# Mutating a minibinder against a Chitinophaga AAA family ATPase

The target is an AAA family ATPase from Chitinophaga.

Target sequence: MTTVLITGMSGTGKTSTILELQARGFTTADLDSADYSVWADAGTDPDYPDNEVKEGKDWIWDESRVEKLLTADTAELLFVSGCASNMSRFYPYFDYIVLLTAPDHVILDRLASRGSNSYGCTPEEAARVLRLIQTIEPLLRDDADLEIDTGIPGQSTVDVILAYIGVRNF

Starting binder sequence: MPSLTPYEYARRMRRALEEGDIEEFQRLANEGLTVFAGDEKAYPRFVRLLFRVVMRFLREVANQ

Computed backbone of the complex, before any changes:
């Protein structure tokens, strides 16, 4: 089974990409969903005192469920999407790691489209979100096989992925 | 000289984000990436903790 991870920070197009793949009939899973993610303490790592974990549970990939999915060999090709602090644990299971990125103005526009009732829509909140994305993206880039700018007009992110992995438009 | 552990950096980075001090967060993140560079145990731990701090904050912002 060929397994492709589609990862990226908020506003880069992970959700729309995985939904388009599903609509084309590919086998897909959203690893950030409740089907594959759990609220977890920082674990039993001796460097993580209980008082640090008590109020700050993480939404991370469920190791047993994700490992079972990635080893089940139930399809020729599996696309998964997600971005979690424990995802690097699973990198050996992926044949391809695809990083989605977008220019700052695209990220800002996507955050603003959430409406006035959503967080991240104020200039100050959006600027913080961008600074956090800029801190993490270089680390994600180091582990990715392919980076796709989802802000390029007229470009199909799905078509770029399929061309890269050698799959014709199916 | 007693240096900060990856865990102590993570605690300070989380506090900086909770206080809205993004400049202090970035200073701590860049410092930790430099301090732990080449340390086969501490660098992966620091990177994982940095990622956890960021993702937890972004999730908290999305849920408010």
């Amino acid at each position: 089974m060929t397994t492709v991870l589609i990862t990226g920070m908020s506003g880069t197009g992970k959700t729309s990409t995985i939904l388009e793949l599903q609509a084309r009939g590919f086998t897909t899973a959203d690893l950030d969903s409740a089907d594959y993610s759990v609220w977890a303490d920082a674990g039993t790592d001796p460097d993580y005192p209980d008082n640090e974990v008590k109020e700050g549970k993480d939404w991370i990939w469920d190791e047993s469920r994700v490992e079972k999915l990635l080893t089940a060999d139930t399809a020729e090709l599996l696309f998964v999407s997600g971005c979690a602090s424990n995802m690097s644990r699973f990198y050996p299971y992926f044949d391809y790691i695809v990083l989605l990125t977008a220019p700052d103005h695209v990220i800002l526009d996507r955050l603003a489209s959430r409406g006035s009732n959503s967080y991240g829509c104020t200039p100050e909140e959006a600027a913080r979100v961008l600074r956090l994305i800029q801190t993490i993206e270089p680390l994600l880039r180091d582990d990715a096989d392919l980076e796709i700018d989802t802000g390029i007009p007229g470009q199909s992110t799905v078509d770029v992925i399929l061309a890269y992995i050698g799959v014709r438009n199916f | 000289m007693p240096s900060l552990t990856p865990y102590e950096y993570a605690r300070r980075m989380r506090r900086a984000l909770e206080e809205g001090d993004i400049e202090e967060f970035q200073r701590l993140a860049n410092e930790g990436l430099t301090v732990f560079a080449g340390d086969e145990k501490a660098y992966p731990r620091f990177v994982r903790l940095l990622f956890r701090v960021v993702m937890r904050f972004l999730r908290e912002v999305a849920n408010q």

All structures and rankings here are computed predictions, and no affinity has been measured.

## 1. Phenylalanine 51 to isoleucine

Phe51, in the binder's third helix, sits against target Cys83, Ala84, Ser85, Met87, Ile136 and Leu140. Replacing it with isoleucine leaves the ranking about level, and the starting design stays. Ile51 reaches only Ser85 and Ile136, which suggests that a smaller hydrophobic side chain can serve without filling the whole pocket.

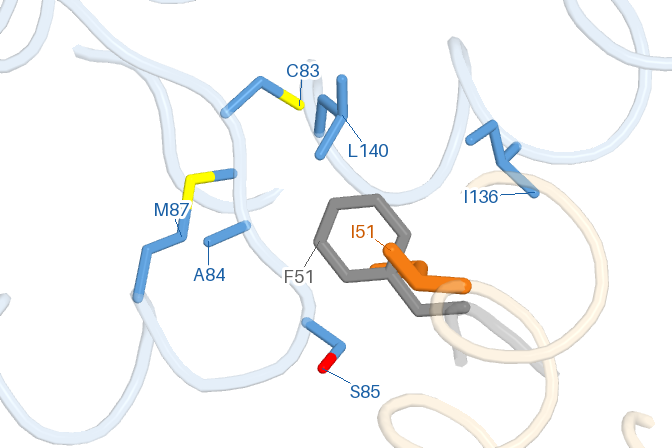
Phenylalanine 51 (gray) to isoleucine (orange), with target residues in blue, including Cys83, Met87, Ile136 and Leu140. Only one of the repeated predictions is pictured each time, with dashes for its possible hydrogen bonds; the text counts only contacts that most of the models share.

## 2. Phenylalanine 51 to glutamate

The same binder ring, lodged among target Cys83, Met87, Ile136 and Leu140, now becomes glutamate. This variant ranks far lower and is discarded. The prediction finds no reliable placement for the binder, so new contacts cannot be described. A likely cause is the cost of burying a charge in a largely nonpolar pocket.

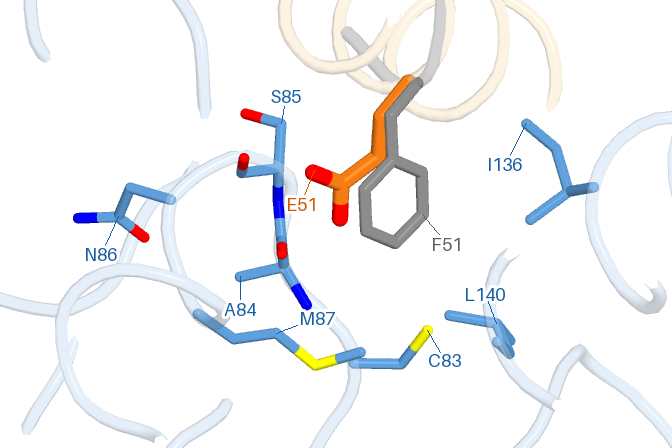
Phenylalanine 51 to glutamate, with the variant laid onto the earlier pose beside target Cys83, Met87, Ile136 and Leu140.

## 3. Glycine 20 to aspartate

Gly20 lies in the loop between the binder's first and second helices and only grazes target Arg128. With aspartate there, the design ranks higher and becomes the best design so far. Asp20 rests against Arg128 and forms a salt bridge with it, probably putting an underused positive charge to work. Binder Gln26 also trades its packing against target Arg131 for a hydrogen bond to Thr135.

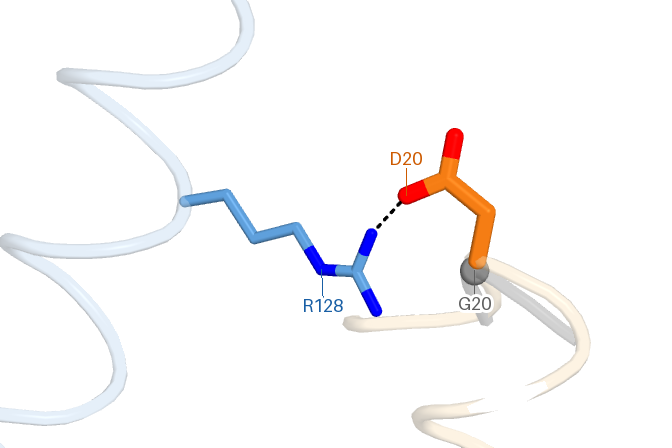
Glycine 20 to aspartate, beside target Arg128.

## 4. Leucine 58 to proline

Leu58, in the binder's third helix, contacts target Val129 and Leu132. The proline variant ranks lower than the best design so far and is dropped. Pro58 touches target Tyr119 instead, while binder Ile22 and Leu50 lose target Leu132 and Thr135, respectively. Proline lacks the backbone NH that a helix uses for hydrogen bonding, so distortion may compound the lost hydrophobic packing.

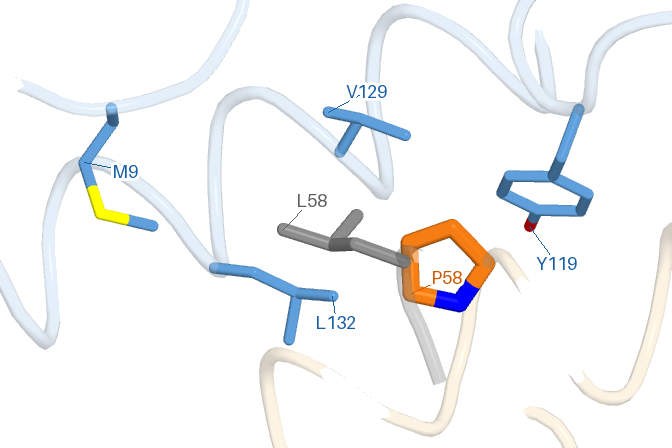
Leucine 58 to proline, with target Met9, Tyr119, Val129 and Leu132.

## 5. Phenylalanine 57 to aspartate

The neighboring binder residue, Phe57, lies against target Tyr119 and Leu132. Aspartate makes no appreciable difference to the ranking and is not kept. Asp57 gives up the ring's contacts but forms a salt bridge with target Arg128, against which binder Asp20 no longer packs. The new charge pair may offset the lost packing.

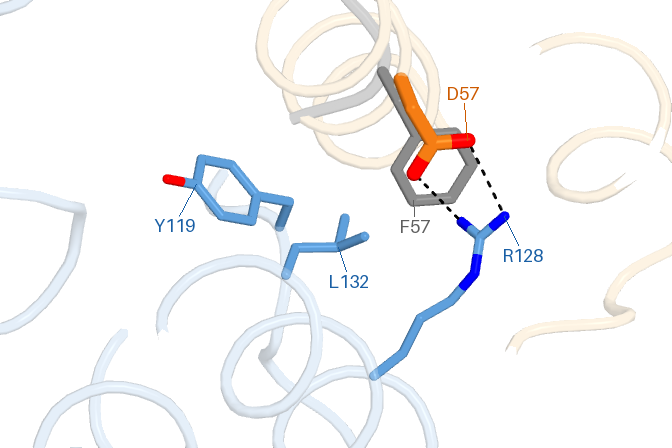
Phenylalanine 57 to aspartate, with target Tyr119, Arg128 and Leu132.

## 6. Valine 54 to methionine

Val54, midway along the binder's third helix, meets target Leu132 and Ile136. Methionine ranks far lower, so valine remains. Met54 keeps both partners and adds target Met9, but the start of the binder loses its hold: Thr5 and Pro6 leave target Tyr48, and Tyr7 loses a hydrogen bond to target Asp45. The longer side chain may crowd a tight space and shift the binder.

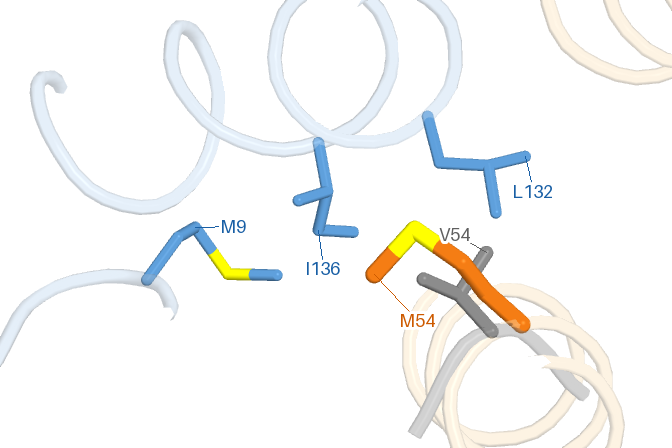
Valine 54 to methionine, with target Met9, Leu132 and Ile136.

## 7. Proline 6 to asparagine

At the beginning of the binder's first helix, Pro6 leans on target Tyr48. The mutation to asparagine ranks lower and is set aside. Asn6 has no lasting partner, binder Thr5 also loses Tyr48, and binder Tyr7 moves from target Asp45 to Pro49. Proline often packs well against aromatic rings, and its rigidity may also steady this end of the helix.

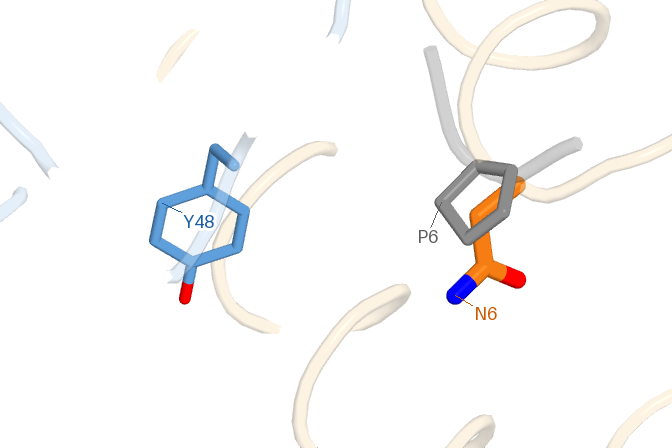
Proline 6 to asparagine, beside target Tyr48.

## 8. Phenylalanine 51 to tryptophan

This round puts a larger ring in place of binder Phe51, whose partners are target Cys83, Ala84, Ser85, Met87, Ile136 and Leu140. The design ranks lower, and phenylalanine stays. Trp51 misses Ala84 and Met87, and binder Met55 loses target Met9. Together with the isoleucine and glutamate results, this suggests a pocket that prefers hydrophobic residues but has limited room.

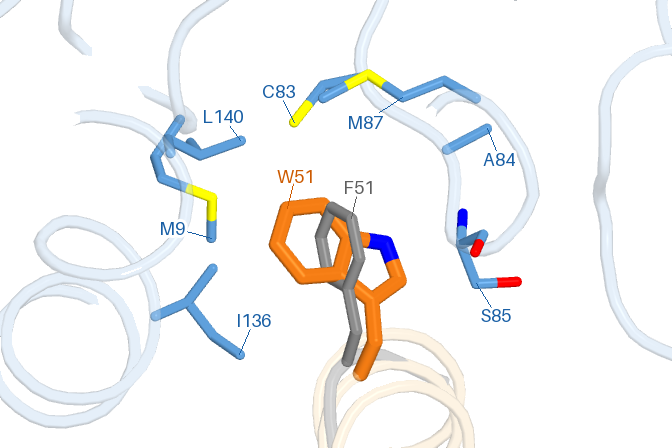
Phenylalanine 51 to tryptophan, with target Met9, Cys83, Ala84, Ser85, Met87, Ile136 and Leu140.

## 9. Alanine 62 to leucine

Ala62, near the end of the binder's third helix, has no consistent contact with the target. Leucine ranks higher and joins Asp20 in the best design so far. Leu62 packs against target Arg114, and its backbone accepts a hydrogen bond from that residue. Binder Gln26 also regains its packing on target Arg131. The longer nonpolar side chain probably extends the interface by lying along the hydrocarbon portion of Arg114.

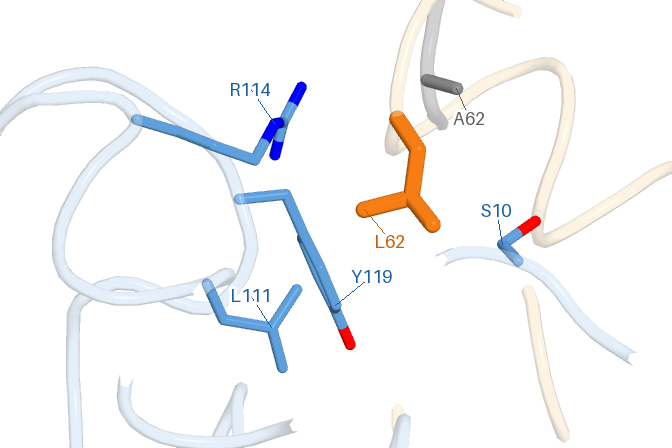
Alanine 62 to leucine, with target Ser10, Leu111, Arg114 and Tyr119.

## 10. Isoleucine 22 to methionine

Ile22, in the binder's second helix, touches target Arg128, Arg131 and Leu132. The ranking holds steady with methionine, which is not adopted. Met22 keeps the same partners, although the salt bridge between binder Glu23 and target Arg131 disappears. This position appears to accept either hydrophobic shape.

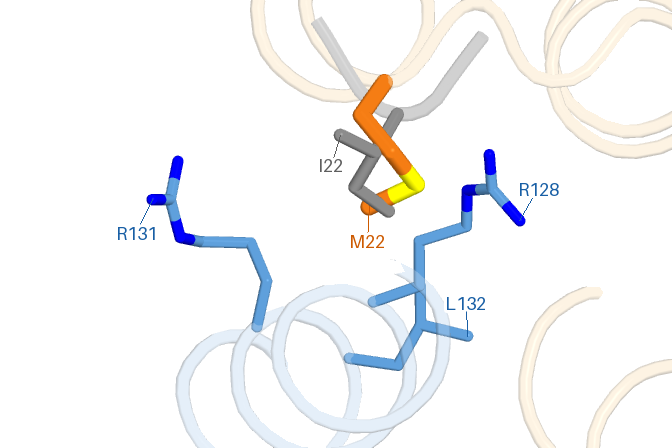
Isoleucine 22 to methionine, with target Arg128, Arg131 and Leu132.

## 11. Glutamine 26 to glutamate

Further along that helix, binder Gln26 rests on target Arg131 and hydrogen-bonds to Thr135. The glutamate variant ranks about the same, so glutamine is retained. Glu26 still lies against Arg131 and forms a salt bridge with it, but the bond to Thr135 is gone. One polar interaction seems to substitute for the other.

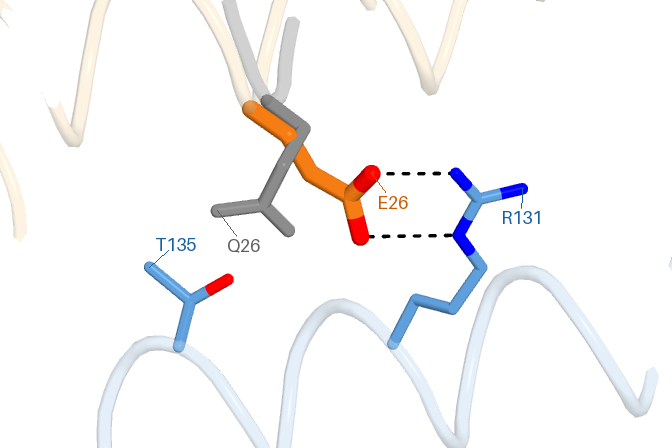
Glutamine 26 to glutamate, with target Arg131 and Thr135.

## 12. Arginine 52 to glutamine

Arg52, in the binder's third helix, forms a salt bridge with target Asp58 and also contacts Ala42, Val53 and Ser85. Glutamine leaves the ranking essentially unchanged and is not carried forward. Gln52 hydrogen-bonds to Asp58 and still touches Ser85. Binder Arg59 takes over from binder Arg56 in pairing with Asp58, so this acidic residue can apparently be satisfied in several ways.

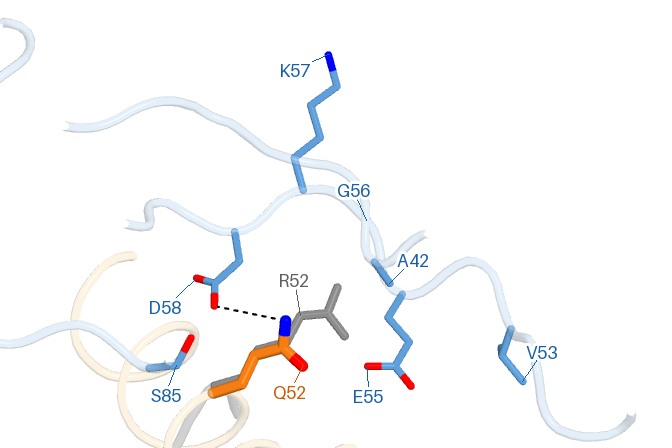
Arginine 52 to glutamine, with target residues including Ala42, Val53, Asp58 and Ser85.

## 13. Arginine 14 to histidine

From the binder's first helix, Arg14 makes a salt bridge with target Glu55. The histidine variant ranks level with the best design so far, which stays in place. His14 makes no persistent contact, and binder Tyr7 moves from target Asn51 and Val53 to Pro49. The salt bridge may contribute little, or new packing of binder Leu49 and Arg52 against target Tyr48 may compensate.

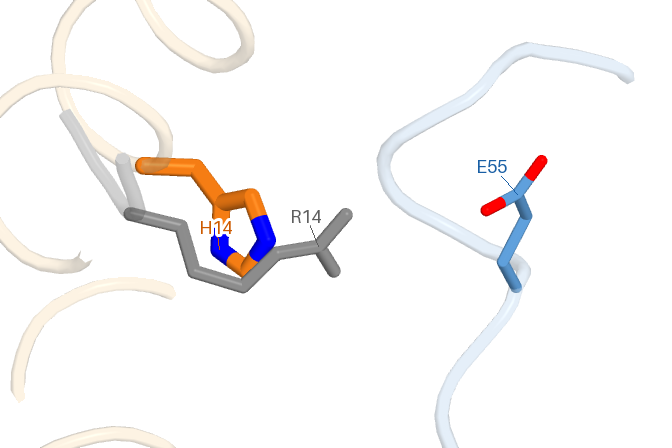
Arginine 14 to histidine, beside target Glu55.

## 14. Leucine 62 to aspartate

Binder Leu62 engages target Arg114 through side-chain packing and a backbone hydrogen bond. Changing it to aspartate lowers the rank, and leucine is kept. Asp62 forms a salt bridge with Arg114 but loses both earlier interactions. As in the gain over alanine, nonpolar coverage seems to be what helps here, and a complementary charge does not fully replace it.

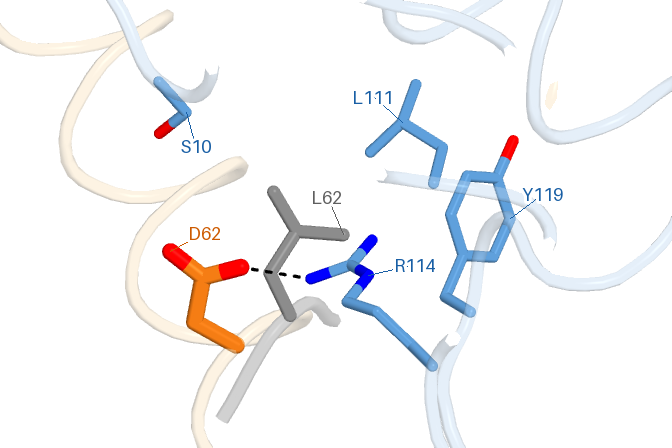
Leucine 62 to aspartate, with target Ser10, Leu111, Arg114 and Tyr119.

## 15. Proline 44 to lysine

Pro44, early in the binder's third helix, has no regular partner on the target. With lysine the design ranks much as before, and the mutation is not kept. Lys44 likewise makes no stable contact, so the position probably has little influence on the interface.

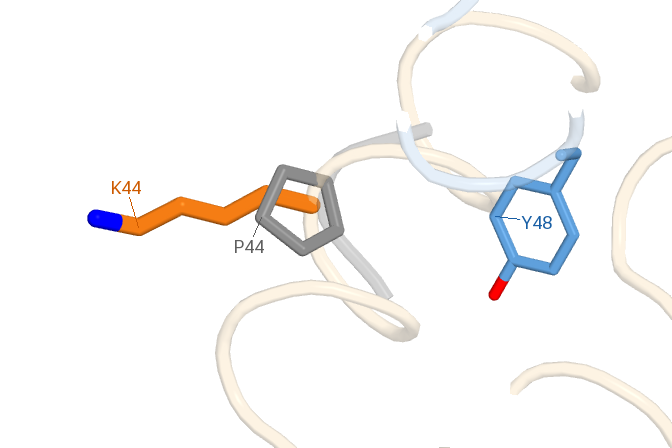
Proline 44 to lysine, near target Tyr48.

## 16. Glutamine 64 to alanine

The binder's last residue, Gln64, hydrogen-bonds to target Ser10. Trimming it to alanine has no clear effect on rank, and glutamine remains. Ala64 does not engage the target, and binder Arg52 loses target Ala42. A hydrogen bond at a chain end, where mobility is common, may be worth little.

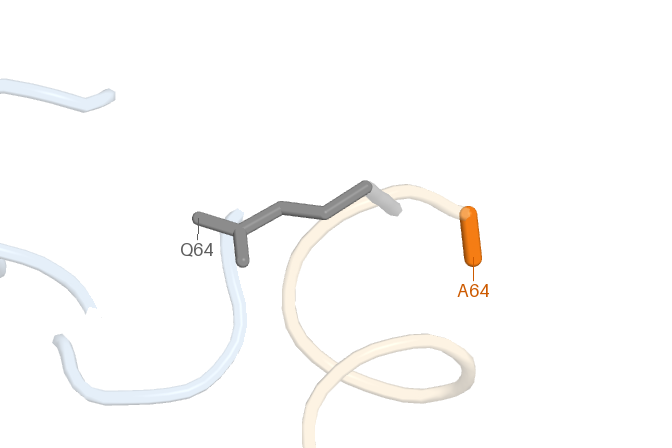
Glutamine 64 to alanine, with the old binder laid onto the new pose and no target residue close enough to be drawn.

## 17. Tyrosine 7 to phenylalanine

Tyr7, in the binder's first helix, sits against target Asn51 and Val53. Phenylalanine, which lacks only the hydroxyl, ranks lower and is dropped. Phe7 contacts target Asp50 instead. Binder Arg45 loses its salt bridge with target Asp45, and binder Gln26 its hydrogen bond to target Thr135. The hydroxyl may suit this polar loop, but Tyr7 shows no hydrogen bond in the best design so far, so the contacts leave the cause unclear.

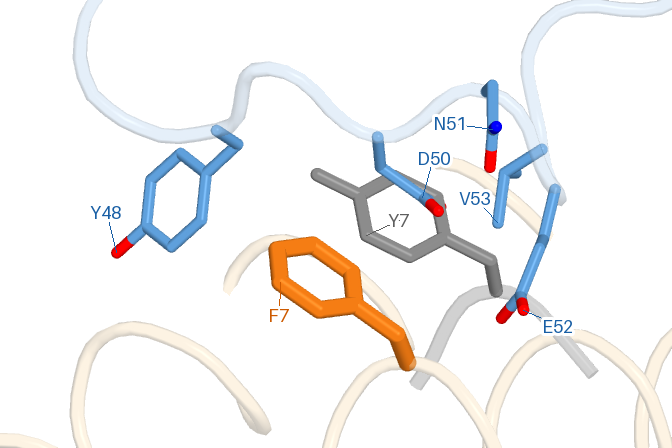
Tyrosine 7 to phenylalanine, with target Tyr48, Asp50, Asn51, Glu52 and Val53.

## 18. Valine 61 to tyrosine

Val61, late in the binder's third helix, contacts target Tyr119. The tyrosine variant ranks lower, leaving valine in place. Tyr61 still meets Tyr119, but binder Met55 loses target Met9 and Cys83, and the backbone of binder Leu62 loses its hydrogen bond to target Arg114. The bulkier ring may push this part of the helix away from the target.

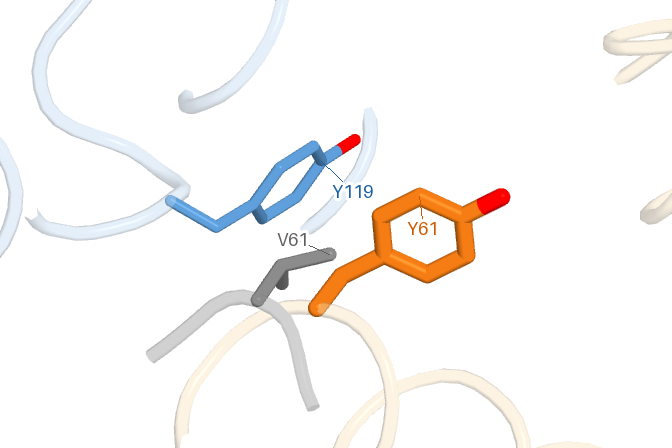
Valine 61 to tyrosine, beside target Tyr119.

## The final design

The best design overall carries two mutations, glycine 20 to aspartate and alanine 62 to leucine. It ranks far higher than the starting design, and its interface is predicted with confidence.

Final binder sequence: MPSLTPYEYARRMRRALEEDDIEEFQRLANEGLTVFAGDEKAYPRFVRLLFRVVMRFLREVLNQ

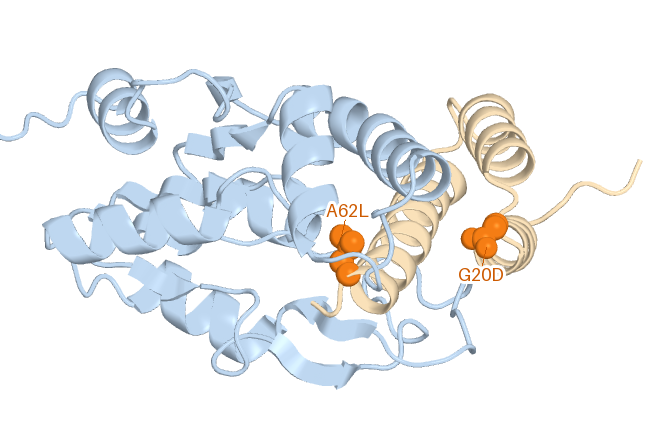
The whole final complex, with the target in pale blue, the binder in pale orange and the side chains that differ from the start as orange spheres.

## What the predictions favor against this target

The predictions favor a closely fitted hydrophobic face on the binder's third helix. Position 51 takes phenylalanine or isoleucine in the pocket near target Ile136, while tryptophan ranks lower and glutamate far lower. Compact valines suit position 54, against target Leu132 and Ile136, and position 61, against Tyr119. Leucine is preferred to proline at 58, where it meets target Val129 and Leu132.

The gains come from binder positions that initially make little or no contact. Aspartate at 20 pairs with target Arg128, while leucine at 62 packs against target Arg114 and outranks aspartate there. A target arginine can thus favor either an acidic or a nonpolar partner. In the binder's first helix, Pro6 and Tyr7 are worth keeping for the target loop from Tyr48 to Val53.

Binder positions 14, 22, 26, 44, 52, 57 and 64 each tolerate the one alternative tried, and new salt bridges at 26 and 57 bring no clear gain. The predictions argue against burying a charge at 51, enlarging the side chains at 51, 54 or 61, and placing proline in the third helix at 58.